The target was a BON domain-containing protein from Anaerolineae.

Target sequence: METNEYPNVYQIHIKGHLDEHRMRWFEGFTVLQHQNGETIISGEMDQAALHGVLNRIRDLGMVIISVKCLVIKGKSNTNGDSLGEPYE

Starting antibody Fv, numbered sequentially along its heavy (H:) and light (L:) chains: VH: EVQLVESGGGLVQPGRSLKLSCLASGSTLDLYLFKWIRQAPGKGLEWVASILWDENWTYYADTVKGRFTISRDNARNTLYLQMTSLRSEDTALYYCAAENIVTPYKRIDFWGPGTVVTVSS VL: EIVLTQSPTTMAASPGEKVTLNCLASSSVSYITWYQQKSGASPKLWIYGTSNLASGVPNRFSGSGSGTSYSLAISSMEAEDVATYYCLHSGGSPHMTFGAGTKLELK

In silico complex, binder last:
């Protein structure tokens, strides 16, 4: 059986910068830091991964500015439901 | 996939200004950090400036800070490099490039063919 | 700031020879990206994440390394491999550091 759910693409905007030690908490994601003192963490995340990233940010004591879904990926149909409509 | 086409290069005298353009085409441009990278004749690659498409965050190499401004017009799918106080050492082929901000391992996925800037008296 | 030192500056290899190009970082980095640039052309992504071949790159290429020492290898030199190869590092800041390049020539 093949799962047909692709992870969405999220961008999480936070206040502050990550040092080299803390960068390791976000391996597998793209981290961009700006001289305005803010950071964006981006990548493909299913809901479990998204909440995992948010929990890591919380555990670091950092302020979340926004969470944005950049790309919403649809399910592929592997279970034979040809008339199923995706939720909008 | 992103396609990039630069324009606006030319011959200019030191101290003058020149504005480069890069037309970006493709879907989901907001997934990209766009860049200008230059290559002096017979030399290696040098990063110049970057701009995040969605948030308008800008970044500059120390060699161009205060003289160059990167910007974008999202409605026209175009990014710009405004160059002022040009020096002979700014002579180079200027590439527009795109880095996907969501895939693991930072890398430049797409490059334009470049536009030539020559600064000489 | 990370400095990338590529060696050798120029290398010549006969067809069929094994080629190894080196990239030394001034301090530990997580991975290195490699670009191939042929004369008169834009650079092309060649190897990313130290060891992943970009689309269309022949299997004779490989990348390896960790910490400060990284390399690109060609198991059997071909004429089409004549190019300059650049290594690249980017940290959490979008500042990019390229090595000076290694020019690979046919002997």
């Amino acid at each position: 059986m093949e799962t047909n759910e692709y992870p969405n693409v999220y961008q999480i905007h936070i206040k502050g910068h990550l040092d080299e030690h803390r960068m390791r908490w976000f391996e597998g994601f793209t981290v961009l830091q700006h001289q305005n003192g803010e950071t964006i963490i981006s990548g493909e995340m299913d809901q479990a991964a998204l909440h995992g990233v948010l929990n890591r940010i919380r555990d670091l004591g950092m302020v979340i500015i926004s969470v944005k879904c950049l790309v919403i990926k649809g399910k592929s149909n592997t279970n034979g439901d040809s008339l199923g409509e995706p939720y909008e | 996939e992103v396609q990039l086409v630069e324009s606006g290069g030319g011959l200019v005298q030191p101290g003058r200004s020149l504005k480069l353009s890069c037309l970006a085409s493709g879907s989901t441009l907001d997934l990209y950090l766009f860049k200008w990278i230059r290559q002096a004749p017979g030399k290696g690659l040098e990063w110049v400036a970057s701009i995040l498409w969605d948030e308008n965050w800008t970044y500059y190499a120390d060699t161009v800070k205060g003289r160059f401004t990167i910007s974008r017009d999202n409605a026209r799918n175009t990014l710009y490099l405004q160059m002022t106080s040009l020096r002979s050492e700014d002579t180079a082929l200027y590439y527009c490039a795109a880095e996907n901000i969501v895939t693991p391992y930072k890398r430049i996925d797409f490059w334009g063919p470049g536009t030539v800037v020559t600064v000489s008296s | 700031e990370i400095v990338l030192t590529q060696s050798p500056t120029t290398m010549a290899a006969s067809p069929g020879e094994k080629v190894t190009l080196n990239c030394l970082a001034s301090s530990s980095v997580s991975y290195i990206t490699w670009y191939q640039q042929k004369s008169g052309a834009s650079p092309k992504l060649w190897i990313y994440g130290t060891s992943n071949l970009a689309s269309g790159v022949p299997n004779r290429f490989s990348g390896s390394g960790s910490g400060t020492s990284y390399s690109l290898a060609i198991s059997s030199m071909e004429a089409e491999d004549v190019a300059t190869y650049y290594c690249l590092h980017s940290g959490g800041s979008p500042h990019m550091t390229f090595g000076a390049g290694t020019k690979l020539e046919l002997k």

All structures and binding effects here were model predictions, and experiments might show something different.

We began with H:D54->W in CDR-H2, where the aspartate formed a salt bridge with target K68 (target residues carry no prefix). The mutant seemed, by prediction, to bind about as strongly as the start, which remained our working design. The tryptophan lay against Q11 and K68, so new packing may have offset the lost charge pair.

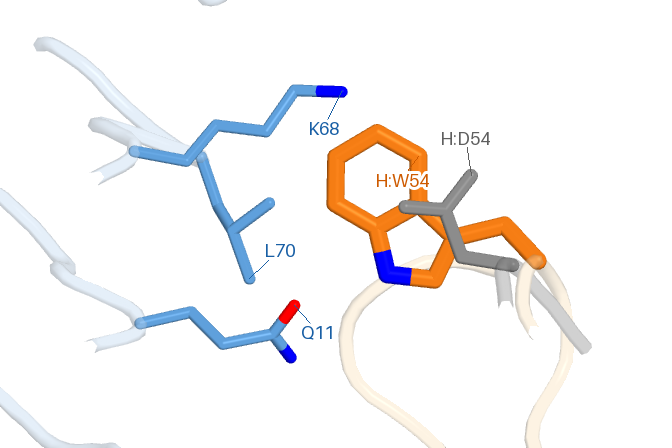
H:D54->W near Q11, K68 and L70, with the old side chain gray, the new one orange and target residues blue. Here and below, any dashes link polar atoms that lie close in one sampled model; only those that persist from model to model count as bonds in the text.

Next came H:K106->Y in CDR-H3, replacing a lysine that hydrogen-bonded to the backbone of V31. With this edit, predicted binding was enhanced, and we carried it forward. The tyrosine rested against T30, and its rigid ring may have covered that strand better than a flexible lysine could.

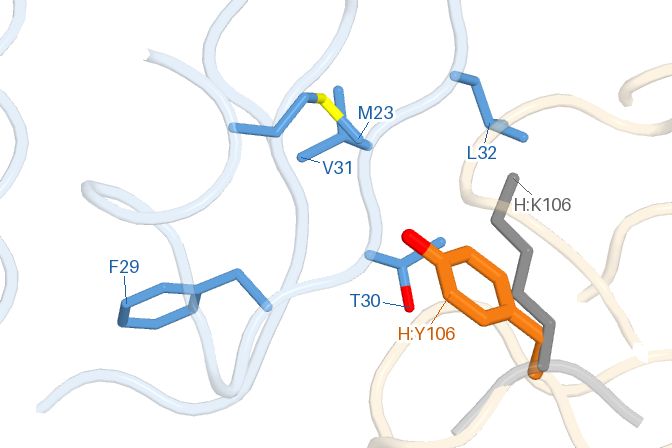
H:K106->Y beside target F29, T30 and V31.

In the same loop, H:V102->P replaced a valine that packed against V9. The change was computed to reduce affinity sharply. No reliable bound structure emerged, but proline restricts the backbone and may have bent the loop out of its binding shape.

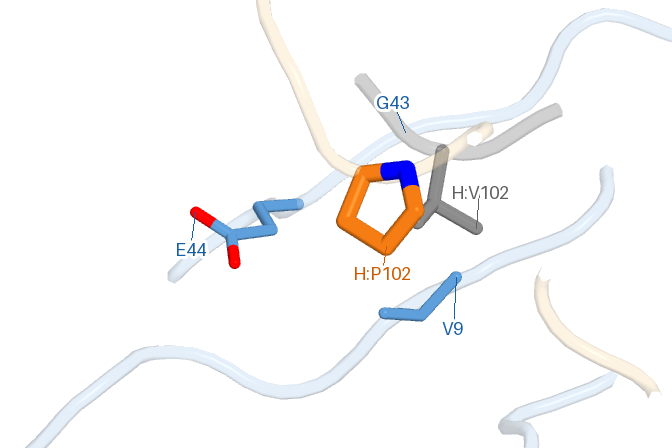
H:V102->P with target V9, G43 and E44.

H:T58->I altered a CDR-H2 residue whose backbone hydrogen-bonded to target H34. Predicted affinity was compromised, so threonine stayed. The bond survived, and the backbone of H:T103 even gained one to T30, leaving the loss unexplained by the contacts.

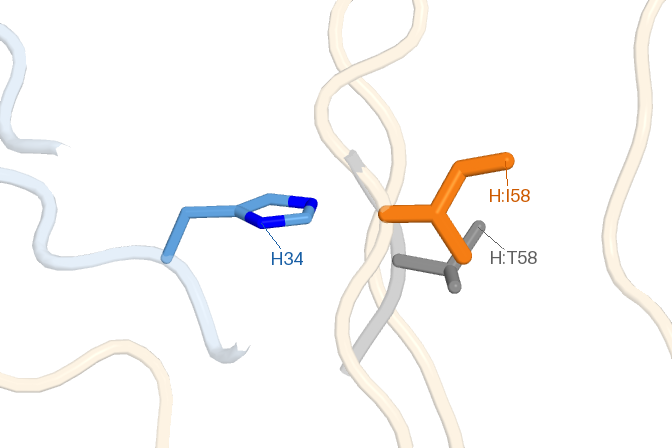
H:T58->I next to target H34.

H:Y106->F removed just the hydroxyl from the tyrosine lying on T30. This mutant was predicted to associate less readily than the working design. Phenylalanine found no lasting contact, and H:Y59 lost its packing against Q33. The ring alone was apparently insufficient, and the polar tip may have held it in place.

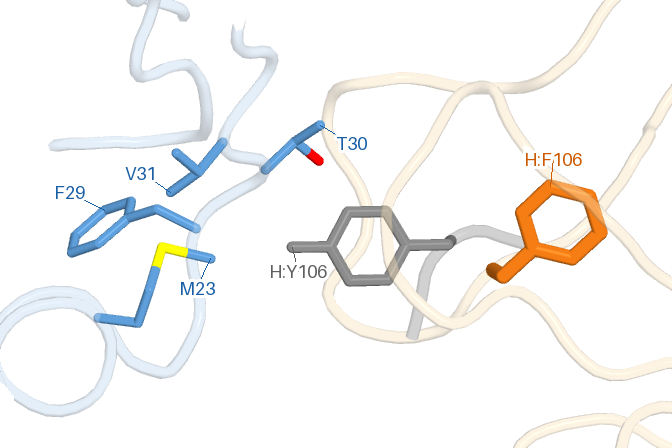
H:Y106->F near target F29, T30 and V31.

H:I101->D changed a CDR-H3 residue that met T30 through both packing and a backbone hydrogen bond. In the prediction, it appeared to bind far less strongly than the working design. The complex could not be placed with confidence; plausibly, a charged group was costly to shield from water where a hydrophobic one had sat.

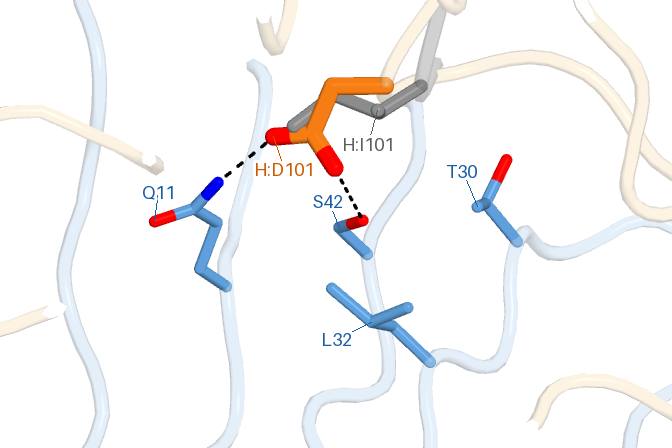
H:I101->D among target Q11, T30, L32 and S42.

H:V102->R returned to the valine on V9. With arginine there, modelled binding was greatly reduced, and no dependable binding geometry was found. Taken with the proline result, this suggested a site suited to a compact hydrophobic residue with an ordinary backbone.

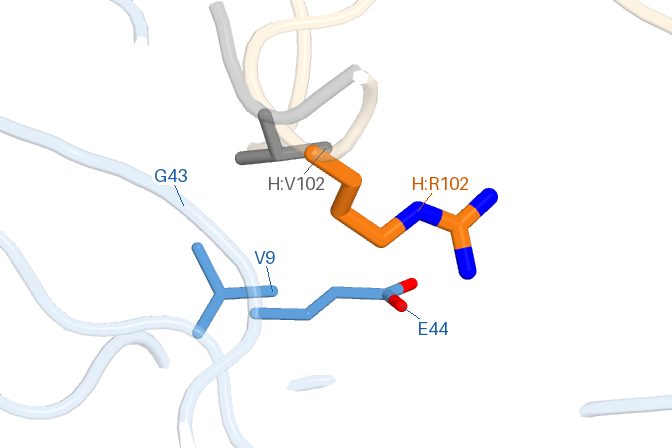
H:V102->R beside target V9, G43 and E44.

H:W57->F shrank a CDR-H2 ring that spanned target H13, L32, H34, E38, T39 and I40. The prediction made this a strongly affinity-reducing change. There was no trustworthy structure to inspect, but the design as it then stood may have depended on tryptophan's broad coverage.

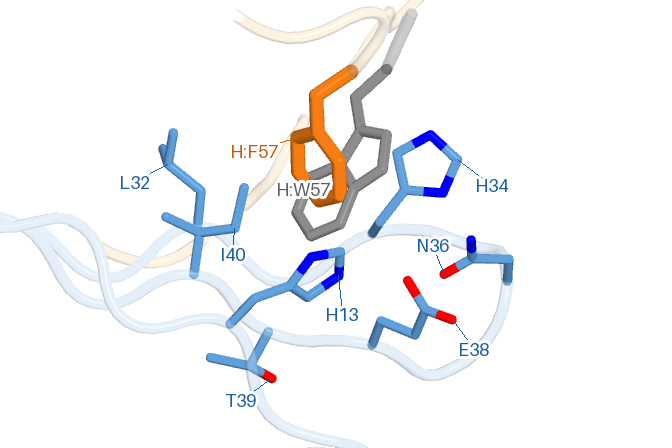
H:W57->F with target H13, L32, H34, E38 and I40.

H:D30->K + L:S30->R edited the first CDR of each chain. The aspartate had only grazed L70, and the serine had no persistent partner. Predicted affinity was improved, and both edits entered the working design. The lysine packed against L70 and hydrogen-bonded to its backbone, the arginine brushed M23, and H:T103 gained a backbone bond to T30. Lysine's reach and added positive charge could each have helped, but neither edit was tested alone.

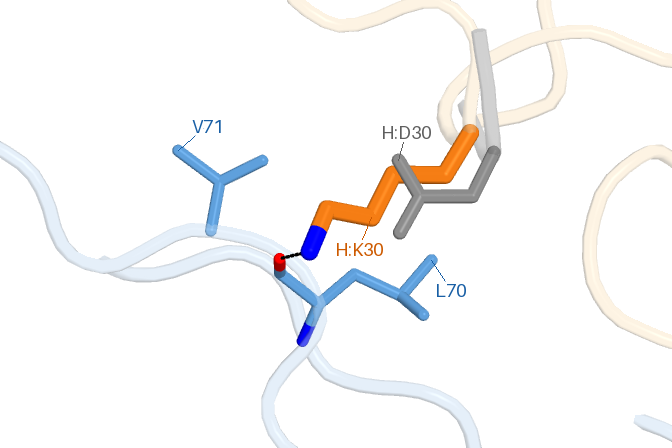
H:D30->K beside target L70 and V71.

H:Y59->W enlarged a CDR-H2 residue that leaned on target H34 and hydrogen-bonded to the backbone of Q33. The mutant was expected to associate more readily, and it became the working design. Tryptophan kept that bond while spreading across L32, Q33 and H34, probably a better use of the strand's surface. Elsewhere, L:R30 gained a salt bridge with E27.

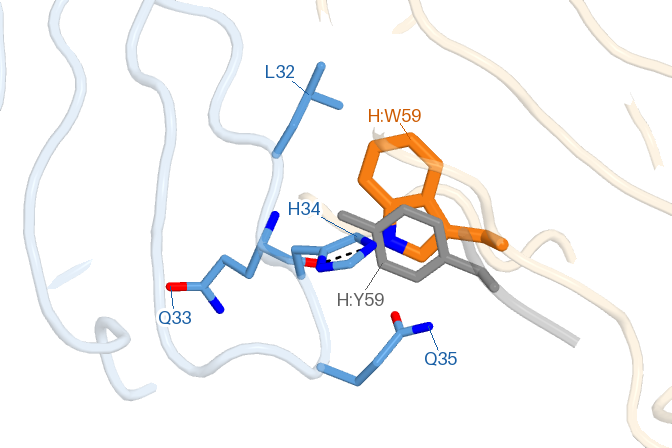
H:Y59->W along target L32, Q33, H34 and Q35.

H:W57->I put a branched aliphatic side chain in place of the ring that now covered target H13, H34, E38, T39 and I40. As modelled, it seemed to bind about as strongly as the working design, which was left unchanged. Isoleucine packed only against H34, and contacts from H:K30, H:L31 and H:L52 were lost. A salt bridge from H:D54 to K68 and packing of H:I101 against S42 appeared, perhaps compensating.

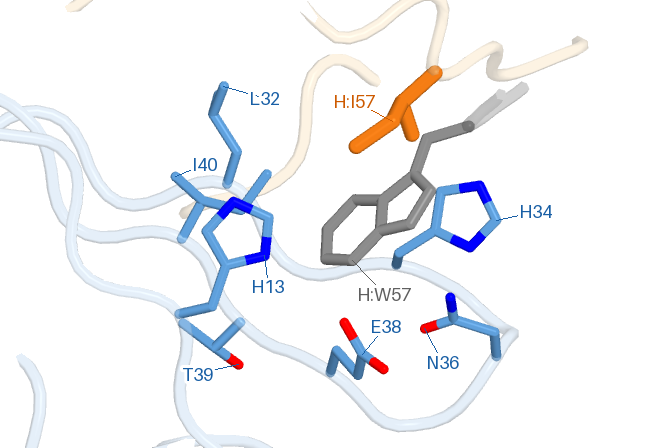
H:W57->I among target H13, H34, E38 and I40.

H:L29->F + H:L33->Y brought two aromatics into CDR-H1. The first leucine had no stable target contact, and the second lightly touched target L32. With both applied, computed binding was much reduced. The tyrosine packed against L32 while the phenylalanine stayed unengaged, but H:K30 lost its bond to L70, H:L31 left V71, and H:I101 stopped packing against T30. Extra bulk from either edit may have displaced the neighboring loops.

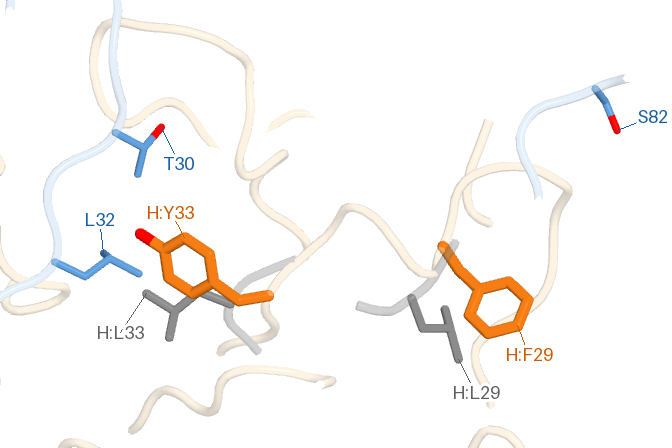
H:L29->F + H:L33->Y with target T30, L32 and S82.

H:K30->R exchanged the lysine that packed against L70 and bonded to its backbone. This was predicted to be affinity-neutral, and lysine was retained. Arginine lay against L70 and L83 without the hydrogen bond, while H:L31 lost touch with V9. A long, positive side chain may have mattered more than that particular bond.

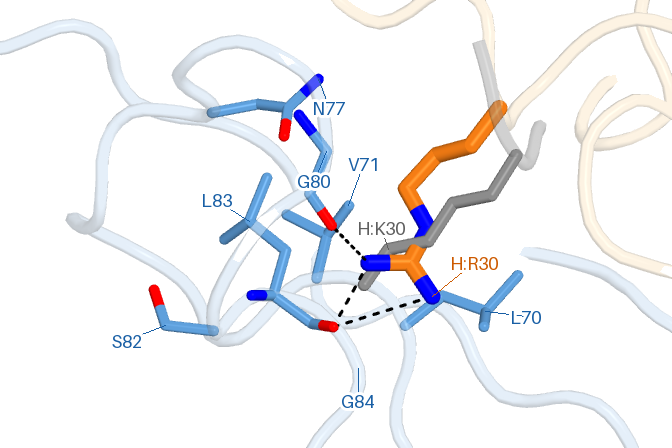
H:K30->R near target L70, V71 and L83.

H:E55->H replaced the CDR-H2 glutamate paired with K68 in a salt bridge. Computed affinity was unaltered, so the edit was not adopted. Histidine settled against I40, while the H:K30 bond to L70 was lost, along with packing of H:L31 on V9 and H:W59 on Q33. The salt bridge thus looked replaceable, possibly by the new packing.

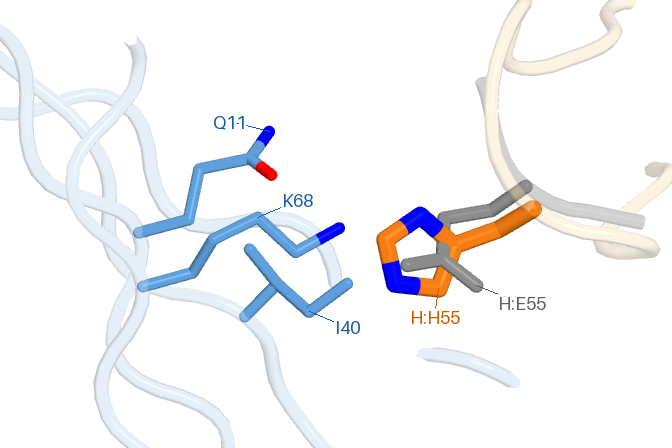
H:E55->H beside target Q11, I40 and K68.

H:W57->F then came up again, with the tryptophan still covering target H13, H34, E38, T39 and I40, but now accompanied by H:K30, H:W59 and L:R30. The mutant was predicted to associate about as readily as the working design, which kept its tryptophan. Phenylalanine held all those partners except T39. H:L33 gained packing on L32, H:I101 traded its bond to S42 for packing, and H:W59 no longer packed against Q33. The intervening edits had presumably made the interface less dependent on this one ring.

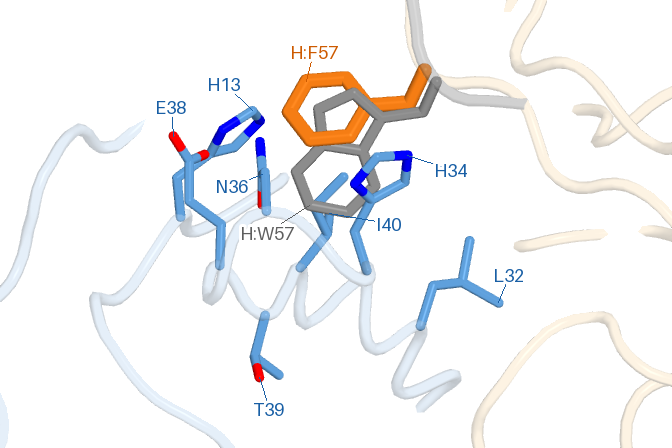
H:W57->F near target H13, H34, E38, T39 and I40.

In CDR-L3, L:P94->E changed a proline that only skimmed L32 and Q33. With glutamate there, predicted binding was maintained, and proline stayed. The new residue just brushed Q33, and L:R30 picked up packing against R24. This position was probably too peripheral to matter much.

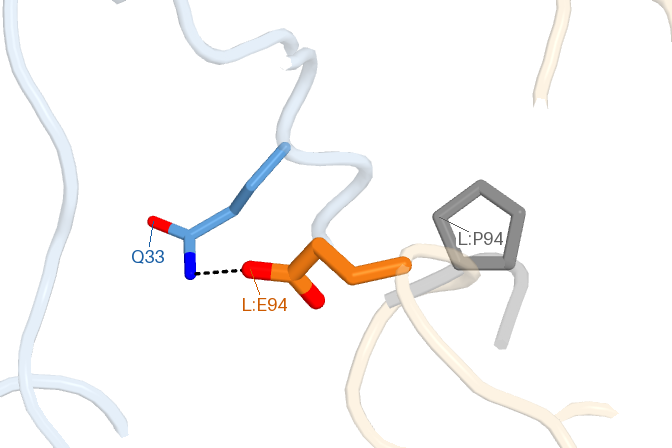
L:P94->E near target Q33, with the old binder overlaid on the new pose.

H:L33->S shortened the CDR-H1 leucine that lightly touched target L32. It appeared from the prediction to bind less strongly than the working design. Serine made no lasting contact, and H:W59 lost its packing against L32 and Q33. The leucine may therefore have helped support that tryptophan.

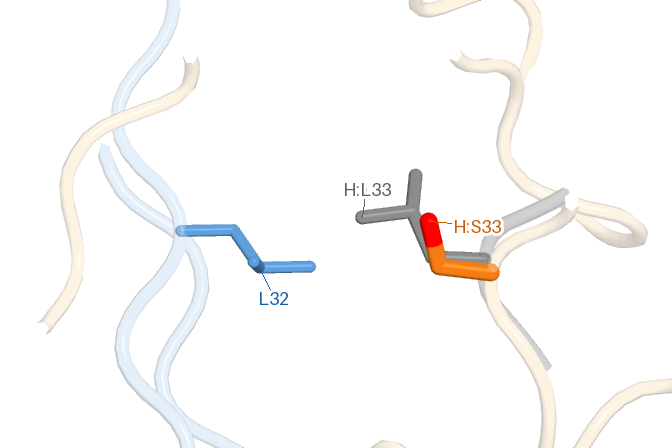
H:L33->S next to target L32.

H:W57->T placed a small polar residue where tryptophan covered target H13, H34, E38, T39 and I40. The change was modelled as affinity-reducing. Threonine scarcely reached H34 and I40, H:W59 lost packing on Q33, and H:I101 lost packing on T30 and its bond to S42. Gains elsewhere, including a hydrogen bond from H:E55 to target H13, apparently fell short. Threonine probably offered too little nonpolar surface where isoleucine and phenylalanine had sufficed.

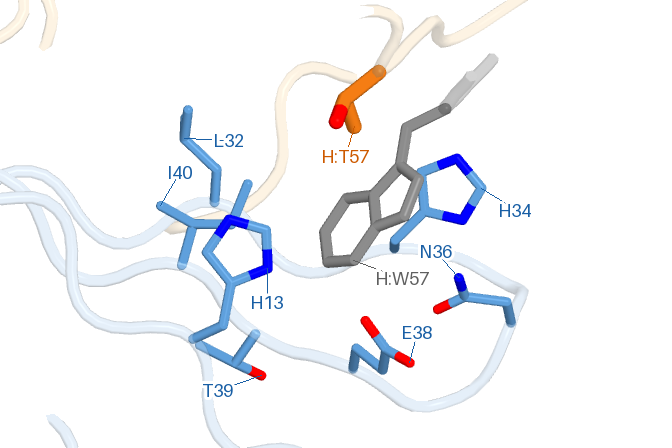
H:W57->T among target H13, H34, E38 and I40.

The best design overall therefore carried H:D30->K + H:Y59->W + H:K106->Y + L:S30->R. It was predicted to bind far better than the start, with a confidently modelled interface.

Final sequences: VH: EVQLVESGGGLVQPGRSLKLSCLASGSTLKLYLFKWIRQAPGKGLEWVASILWDENWTWYADTVKGRFTISRDNARNTLYLQMTSLRSEDTALYYCAAENIVTPYYRIDFWGPGTVVTVSS VL: EIVLTQSPTTMAASPGEKVTLNCLASSSVRYITWYQQKSGASPKLWIYGTSNLASGVPNRFSGSGSGTSYSLAISSMEAEDVATYYCLHSGGSPHMTFGAGTKLELK

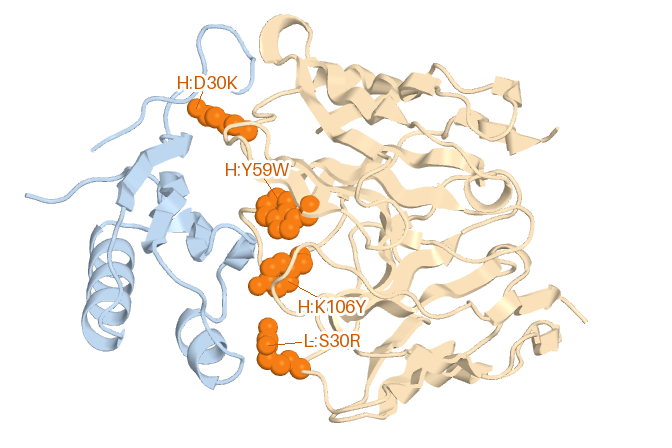
The final complex, with the target pale blue, the binder pale orange and side chains that differ from the start as orange spheres.

What did this target want from a binder? The predictions favored covering its strand from T30 to H34 with side chains that both packed and hydrogen-bonded. In the final model, H:Y106 and H:W59 did so, reaching the backbones of V31 and Q33 respectively. They also favored branched hydrophobic residues at H:101 and H:102, threonine over isoleucine at H:58, and a sizable nonpolar residue at H:57, where tryptophan was the safest choice. At the edges, they preferred long positive side chains at H:30 and L:30, introduced as a pair, with the first lying along L70 and the second forming salt bridges with E20 and E27. Either salt bridge to K68 could be traded individually.

The predictions argued against charge at H:101 or H:102, proline at H:102, removing the hydroxyl of H:Y106, small polar residues at H:33 or H:57, and aromatics at H:29 and H:33 together.